Designing an antibody Fv against a SelT/SelW/SelH family protein

The target is a SelT/SelW/SelH family protein from Anaerolineaceae.

Target sequence: MINKLSIEYCVPCQFEKSATDLAAILQDQFGLPKDAITLIPSKKIGTFEVMVNDELIYSKQKSGRLPQPDEIINLILLQKKDRGNG

Starting Fv, with heavy and light chains each numbered sequentially: VH: EVKLEESGGGLVQPGGSMKLSCVASGFTFDIYYMNWVRQSPEKGLEWVAEISTKAAGGGTHYAESVKGRFTISRDDSKSSVYLQMNNLRPEDTGIYYCTRLSYMAFDYWGQGTLVTVSA VL: DIVLTQSPASLAVSLGQRATISCRASESVSLYGINLMNWFQQKPGQPPKLLIYSASKLASGVPARFSGSGSGTDFSLNIHPMEEDDIAMYFCQQNAYTPTTFGGGTKLEIK

Predicted complex (target, then binder):
């Protein structure tokens, strides 16, 4: 179950639309209530970080780019799937 | 247009080695998990290996039947995924497809490359 | 490993009629409420082609006469109306568990 999801994004970089668009797609895809998703504005230049249930799913610091929405959907599902013989 | 092209298949003796390549074009390669799936008349479609993206940590997973013998790798600068196959067995015979993962589904496949492991 | 059992193994359907192919999973194939059952078409000498993902979602470029349904362990692929171009093998695949697994296939023919 997805209990909380957060998107930290760089405000000076103008990443707000990317963050809000991604949040809307994830809400629709997983049937999430609006309060399950937290958008976190940040002054850190270049930041775009996605957390699900206190686990880091995507880091722009590591990838060097903004994520595609289908990429994030896959990462959420793959993280759940990757439990052993599960 | 999305394209995946496998190469490197052929005839090899049991115990031998072979490296398959798959070159991608027409999409942003580095955001997709890539997979190898093989097909034989006896076992049908069988998943072989998966490699994650750099953003996800580059992790790999293998079917139990190939673990320790096969290694999947990728080179994002060449939009390519590879399958190194060592200590090949007759049961590894089949058509090997590379395929990309999107929405937890294999949405594009290459034409396949035939691997025959026979004395 | 999750076993997928397709039925029937072979099916002949008249042009214009409905073809229904069944896939049953040995365990539920749902993650976060999403049914991770996919359907593929394969014609001789060609790779598999994705038709349906997430049980019921139509893949890009696939005609609307294809549809998928089901949840948990029981899934179906429907083709209506049946056309000559639909003569092929059809496979289901679950991707909720590692290893991802495929059904044994259903051969679809014109009656």
């Amino acid at each position: 179950m997805i209990n909380k999801l957060s998107i930290e994004y760089c405000v000076p970089c103008q990443f707000e639309k990317s963050a809000t668009d991604l949040a809307a797609i994830l809400q629709d895809q997983f049937g999430l209530p609006k309060d399950a998703i937290t958008l976190i504005p940040s002054k850190k230049i270049g930041t775009f970080e996605v957390m699900v249930n206190d686990e880091l799913i995507y880091s722009k610091q590591k990838s060097g780019r903004l994520p595609q929405p289908d990429e994030i959907i896959n990462l959420i599902l793959l993280q759940k799937k990757d439990r052993g013989n599960g | 247009e999305v394209k995946l092209e496998e190469s490197g298949g052929g005839l090899v003796q049991p115990g031998g080695s072979m490296k398959l390549s798959c070159v991608a074009s027409g999409f942003t390669f580095d955001i997709y998990y890539m997979n190898w799936v093989r097909q034989s008349p006896e076992k049908g479609l069988e998943w072989v290996a998966e490699i994650s993206t750099k953003a996800a940590g580059g992790g790999t997973h293998y079917a139990e039947s190939v673990k320790g013998r096969f290694t999947i790798s990728r080179d994002d600068s060449k939009s390519s995924v590879y399958l190194q196959m060592n200590n090949l067995r007759p049961e590894d015979t089949g058509i090997y497809y590379c395929t990309r993962l999107s929405y937890m589904a294999f949405d594009y496949w290459g034409q396949g490359t035939l691997v025959t492991v026979s004395a | 490993d999750i076993v997928l059992t397709q039925s029937p193994a072979s099916l002949a359907v008249s042009l214009g009629q409905r073809a229904t192919i069944s896939c049953r999973a040995s365990e539920s194939v749902s993650l976060y409420g999403i049914n991770l059952m996919n359907w593929f078409q394969q014609k001789p000498g060609q790779p598999p082609k994705l038709l349906i993902y997430s049980a019921s979602k139509l893949a890009s470029g696939v005609p609307a006469r294809f549809s998928g349904s089901g949840s948990g362990t029981d899934f179906s692929l429907n083709i209506h109306p049946m056309e000559e171009d639909d003569i092929a093998m059809y496979f289901c695949q679950q991707n909720a568990y590692t290893p991802t697994t495929f059904g044994g296939g259903t051969k679809l023919e014109i009656k």

Every structure and binding effect described here is a computer prediction, not a measurement.

Swapping heavy leucine 101 to aspartate produces looser predicted binding than the starting design. Heavy Leu101, in CDR-H3, rests against the target's Leu78. The variant has no reliable modelled pose, but a charged group is probably a poor replacement beside that nonpolar side chain.

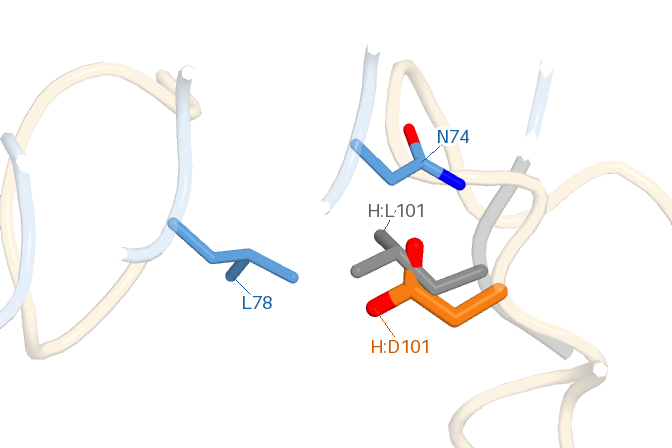
Heavy leucine 101 (gray) to aspartate (orange), overlaid on the earlier design's pose, with target Asn74 and Leu78 in blue. Each close-up shows one of several predicted models, with close polar atoms joined by dashes; the description keeps to bonds found in a majority of the models.

A variant combining heavy leucine 101 to asparagine, heavy tyrosine 103 to asparagine and light asparagine 95 to glutamine is expected to bind far more weakly than the best design so far. Before the swaps, heavy Leu101 touches target Leu78, heavy Tyr103 lies against target Asp70 and Ile73, and light Asn95 hydrogen bonds to target Lys81. The new contacts are uncertain, and no one swap can be blamed.

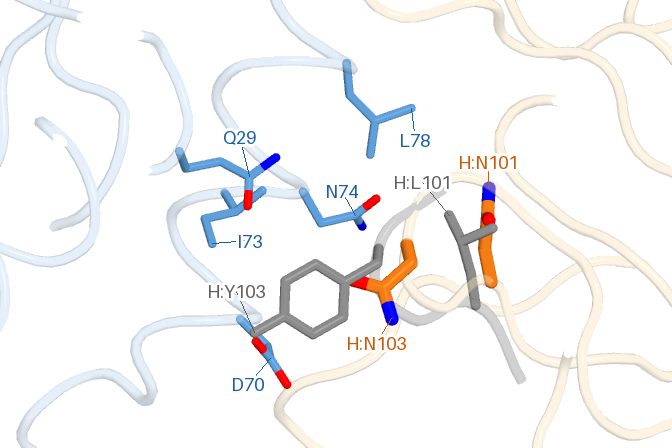
Heavy tyrosine 103 and leucine 101, each to asparagine, with target Asp70, Ile73, Asn74 and Leu78.

For light asparagine 95 to tyrosine, the prediction in two words is much worse. The small amide of this CDR-L3 residue makes the hydrogen bond to target Lys81. A bulky ring may be unable to reproduce that geometry, though there is no dependable structure to check.

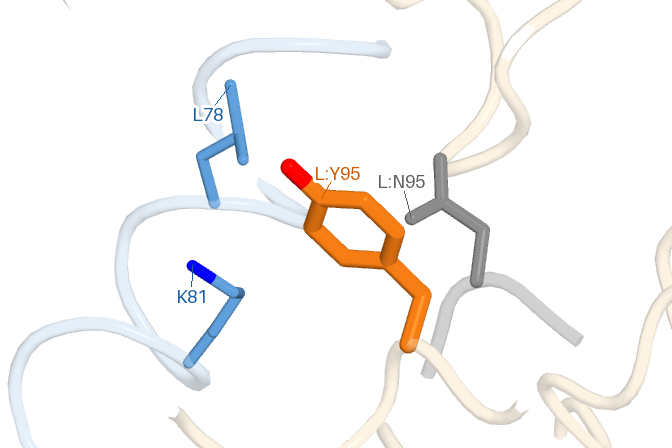
Light asparagine 95 to tyrosine, with target Leu78 and Lys81.

The light leucine 31 to glutamate variant, set against the best design so far, is a far weaker predicted binder. Light Leu31, in CDR-L1, nestles against target Lys80 and Lys81. An acid looks like a natural partner for lysines, yet no convincing pose emerges. Lysine has a long hydrocarbon stem beneath its charge, and leucine may suit that surface better.

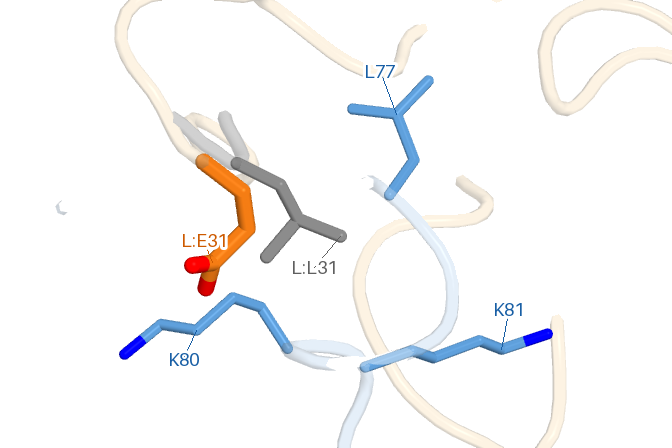
Light leucine 31 to glutamate, with target Leu77, Lys80 and Lys81.

Changing heavy serine 102 to threonine produces predicted binding about equal to the best design so far. Both residues only graze target Asn74 from CDR-H3, so the extra methyl group seems to add little. Serine stays.

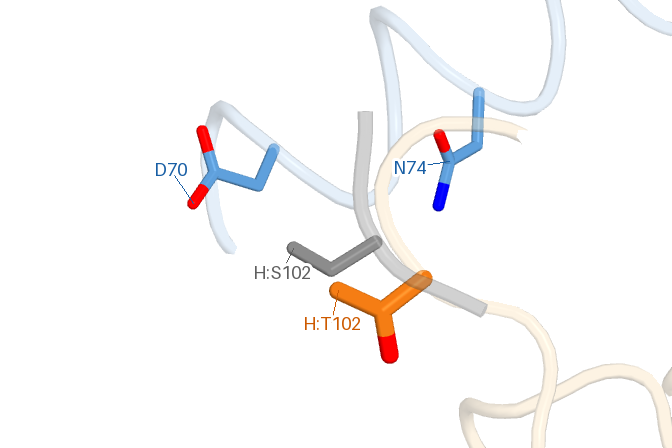
Heavy serine 102 to threonine, with target Asp70 and Asn74.

The heavy glutamate 50 to leucine variant is expected to bind much more weakly than the best design so far. Heavy Glu50, in CDR-H2, hardly reaches target Leu78, and the variant cannot be placed with confidence. So faint a contact does not explain so large a loss.

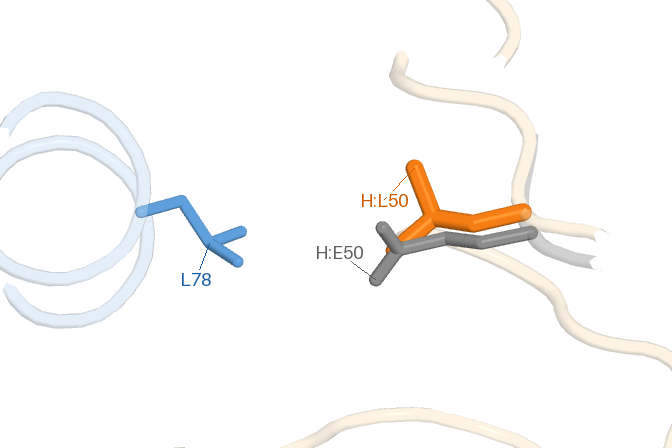
Heavy glutamate 50 to leucine, with target Leu78.

In a word, the prediction for heavy tyrosine 103 to glutamate is worse. This CDR-H3 tyrosine lies against target Asp70 and Ile73 and has a backbone hydrogen bond to target Asn74. Glutamate's position is unresolved, but it would plausibly repel the aspartate and cover the isoleucine poorly.

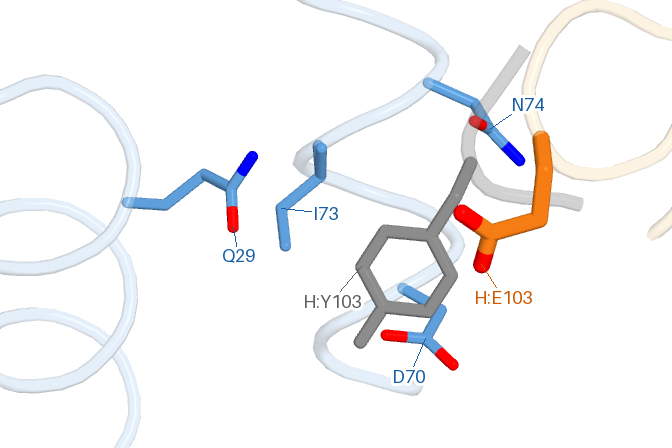
Heavy tyrosine 103 to glutamate, with target Gln29, Asp70, Ile73 and Asn74.

Set against the best design so far, the light tyrosine 32 to leucine variant is a roughly equivalent predicted binder. In CDR-L1, the tyrosine contacts target Met1, Ile2, Phe30, Ile76 and Lys80. Leucine keeps most of these, trading target Ile76 for Leu77, which suggests that this largely greasy patch does not require an aromatic ring. The swap is not kept.

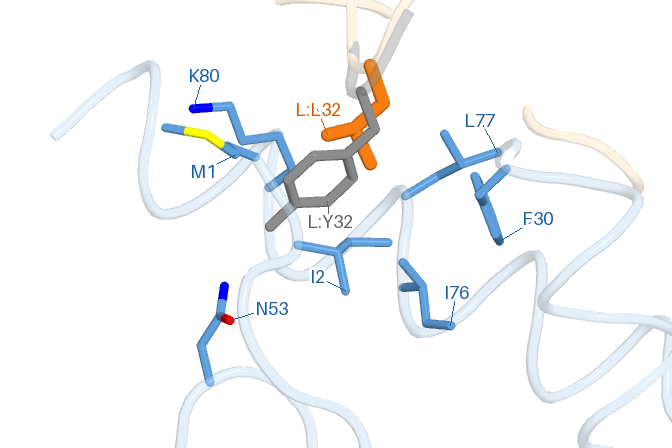
Light tyrosine 32 to leucine, with target Met1, Ile2, Phe30, Ile76, Leu77 and Lys80.

Together, heavy glutamate 50 to glutamine, heavy serine 102 to arginine and light asparagine 95 to glycine produce far looser predicted binding than the best design so far. The original heavy residues only brush target Leu78 and Asn74, while light Asn95 bonds to target Lys81. Glycine has no side chain to offer that lysine, but with simultaneous swaps and no trustworthy pose, the cause stays open.

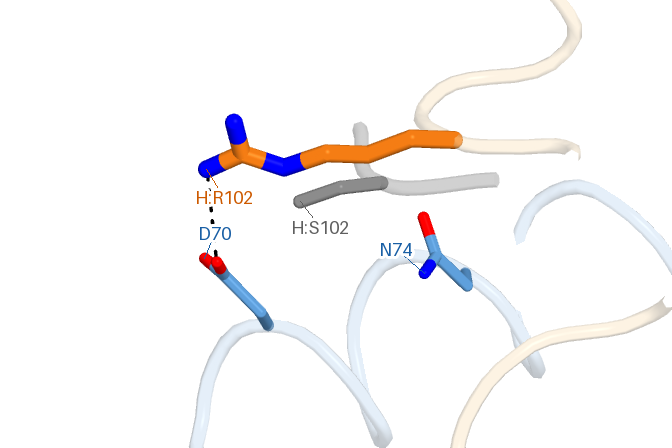
Heavy serine 102 to arginine, with target Asp70 and Asn74.

The heavy tyrosine 103 to proline variant is expected to show far weaker binding than the best design so far. Its contacts cannot be assigned. Proline removes the large side chain lying on target Asp70 and Ile73, and its rigid backbone may also distort the loop beside target Asn74.

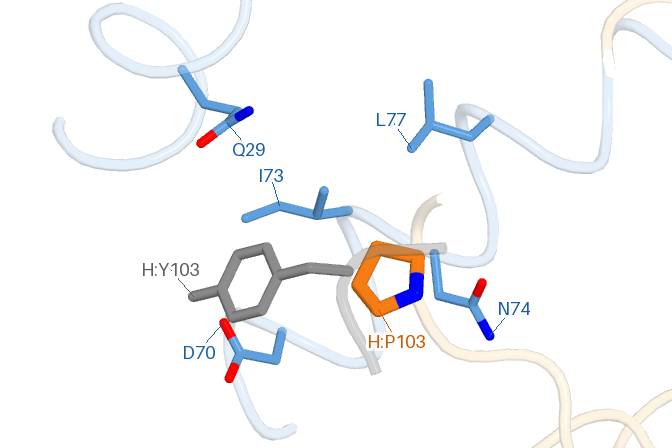
Heavy tyrosine 103 to proline, with target Asp70, Ile73, Asn74 and Leu77.

Summed up briefly, light asparagine 95 to aspartate is predicted to be much worse. Aspartate has nearly the same shape and could in principle form a salt bridge with target Lys81, yet the variant finds no clear pose. The contacts do not explain this, although alongside the tyrosine result it suggests a preference for the small, neutral amide.

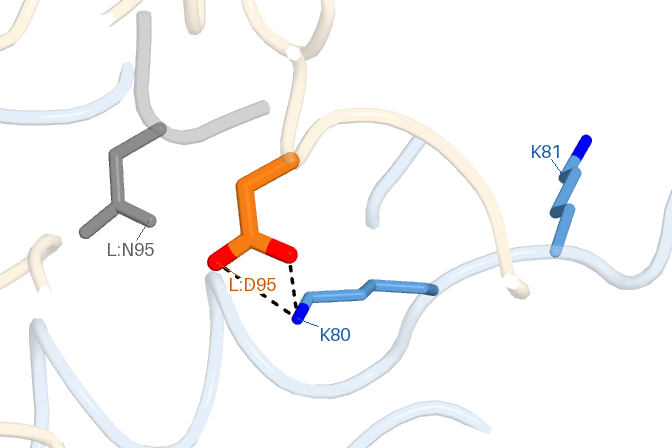
Light asparagine 95 to aspartate, with target Lys80 and Lys81.

The heavy serine 102 to glycine variant, set against the best design so far, is a stronger predicted binder. Where serine only skimmed target Asn74, glycine makes a backbone hydrogen bond to it. Heavy Tyr103 gives up its own bond to that residue and its contact with target Asp70, while both it and light Leu31 gain contact with target Leu77. Glycine's flexibility may let the loop settle differently against the helix. This swap is carried forward.

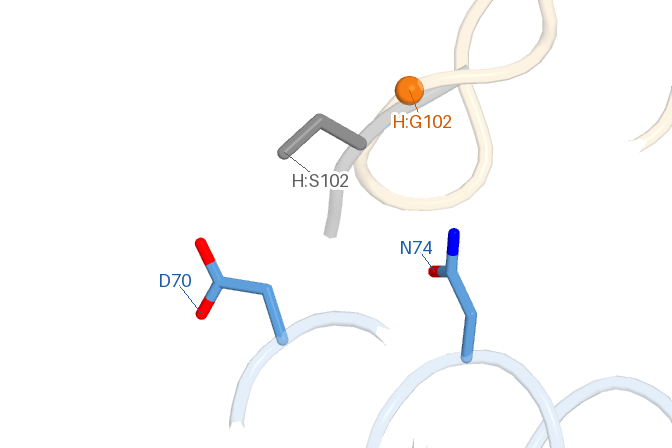
Heavy serine 102 to glycine, with target Asp70 and Asn74.

Combining heavy tyrosine 33 to phenylalanine, heavy alanine 55 to valine and light leucine 31 to tyrosine produces far looser predicted binding than the best design so far. Beforehand, heavy Tyr33 in CDR-H1 meets target Leu75 and Leu78, heavy Ala55 in CDR-H2 meets target Tyr58 and Ser63, and light Leu31 meets target Leu77, Lys80, Lys81 and Asn85. The lost hydroxyl or the added bulk could matter, but the new pose is uncertain and the effects cannot be separated.

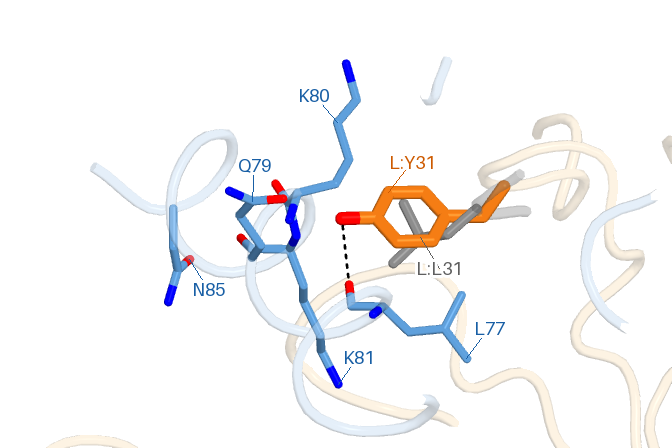
Light leucine 31 to tyrosine, with target Leu77, Lys80, Lys81 and Asn85.

A variant with heavy isoleucine 31 to tyrosine, light tyrosine 97 to serine and light threonine 98 to arginine is expected to bind more strongly than the best design so far. In CDR-H1, heavy Tyr31 keeps isoleucine's contact with target Arg65 and trades target Glu71 for Gln68. In CDR-L3, light Ser97 still touches target Asn85 and adds a hydrogen bond to it.

Light Thr98 scarcely reached target Lys81 and Asp82, whereas arginine forms a salt bridge with the aspartate and leans on the lysine despite their like charges. Elsewhere, heavy Glu50 no longer sits near the like charge of target Asp82, and light Leu31 loses target Leu77. Better charge pairing may contribute, but no swap is tested alone. All three are kept.

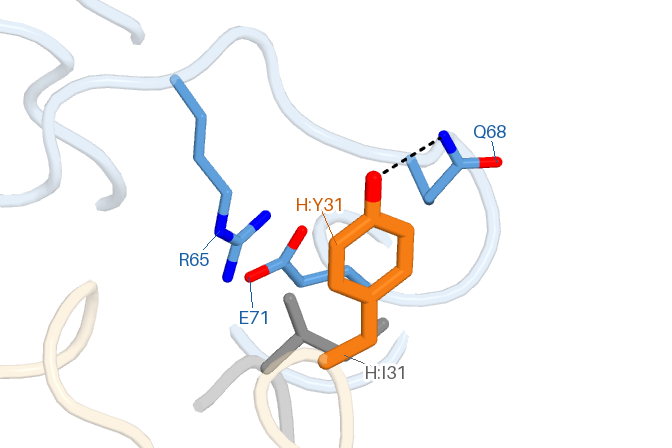
Heavy isoleucine 31 to tyrosine, with target Arg65, Gln68 and Glu71.

For heavy tyrosine 103 to isoleucine, the short version of the prediction is much better. By now the tyrosine hydrogen bonds to target Gln29 and touches target Ile73 and Leu77. Isoleucine sits against target Asp70 and Ile73, and light Lys57 in CDR-L2 takes over the bond to target Gln29. A compact nonpolar side chain seems to fit here, without glutamate's charge or proline's backbone constraint, although those were tried before heavy Gly102 was in place. The swap is carried forward.

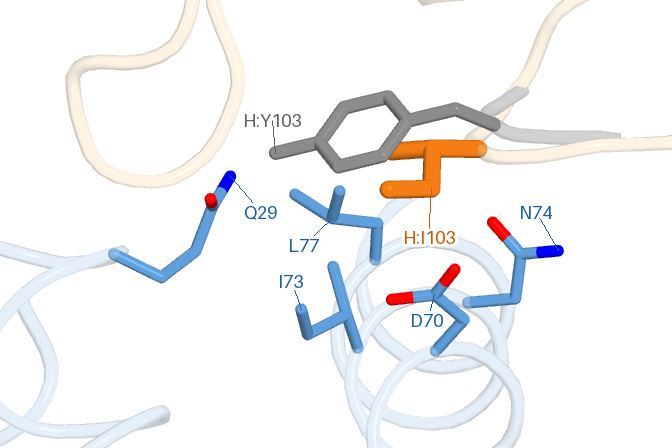
Heavy tyrosine 103 to isoleucine, with target Gln29, Asp70, Ile73 and Leu77.

Set against the best design so far, the heavy leucine 101 to serine variant is a far weaker predicted binder. It yields no reliable pose, but serine is probably too small and polar to cover target Leu78 as leucine does. Like the aspartate result, this points to a need for nonpolar contact, and leucine stays.

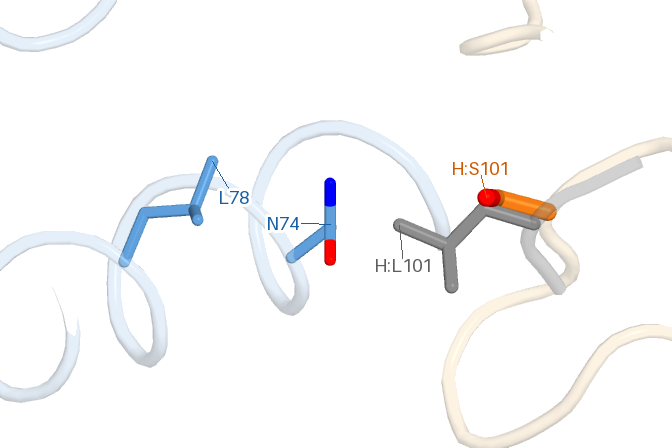
Heavy leucine 101 to serine, with target Asn74 and Leu78.

The best design overall carries heavy Tyr31, Gly102 and Ile103 with light Ser97 and Arg98. It is predicted to bind far better than the start, and its interface is modelled with confidence.

Final sequence: VH: EVKLEESGGGLVQPGGSMKLSCVASGFTFDYYYMNWVRQSPEKGLEWVAEISTKAAGGGTHYAESVKGRFTISRDDSKSSVYLQMNNLRPEDTGIYYCTRLGIMAFDYWGQGTLVTVSA VL: DIVLTQSPASLAVSLGQRATISCRASESVSLYGINLMNWFQQKPGQPPKLLIYSASKLASGVPARFSGSGSGTDFSLNIHPMEEDDIAMYFCQQNASRPTTFGGGTKLEIK

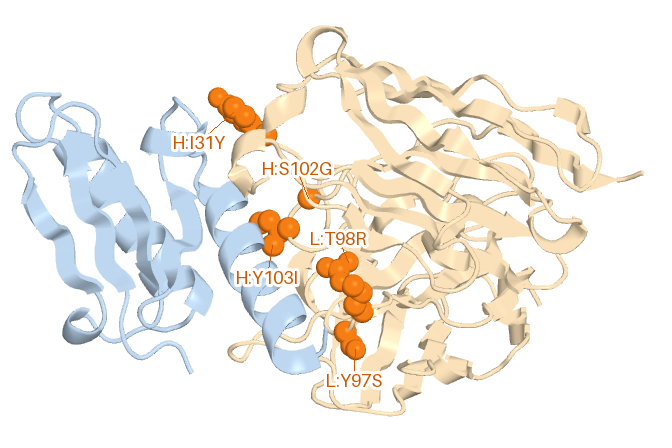
The whole final complex, with the target in pale blue, the binder in pale orange and side chains that differ from the start as orange spheres.

The predictions favor a binder that lays nonpolar side chains along the target's helical stretch from Ile73 to Leu78. Heavy Leu101 and Tyr33 cover target Leu78, heavy Ile103 meets target Ile73, and heavy Met104 and light Leu36 meet target Leu77. Among them, target Asn74 takes backbone hydrogen bonds from heavy Gly102 and Met104, with glycine preferred to serine or threonine at heavy 102. Light 32 can be tyrosine or leucine against the patch around target Phe30, and leucine suits light 31 beside the target's lysines.

Around that core, the predictions favor polar partners: light Asn95 for target Lys81 and light Lys57 for target Gln29. Heavy Tyr31 near target Arg65, light Ser97 near target Asn85 and light Arg98 paired with target Asp82 are supported only as a group.

The swaps to avoid are small polar or acidic residues at heavy 101, glutamate or proline at heavy 103, tyrosine at light 95, and leucine at heavy 50, however little that position seems to touch. Acids at light 31 and 95 also fare badly in the predictions, so a nearby target lysine is not enough reason to add a negative charge.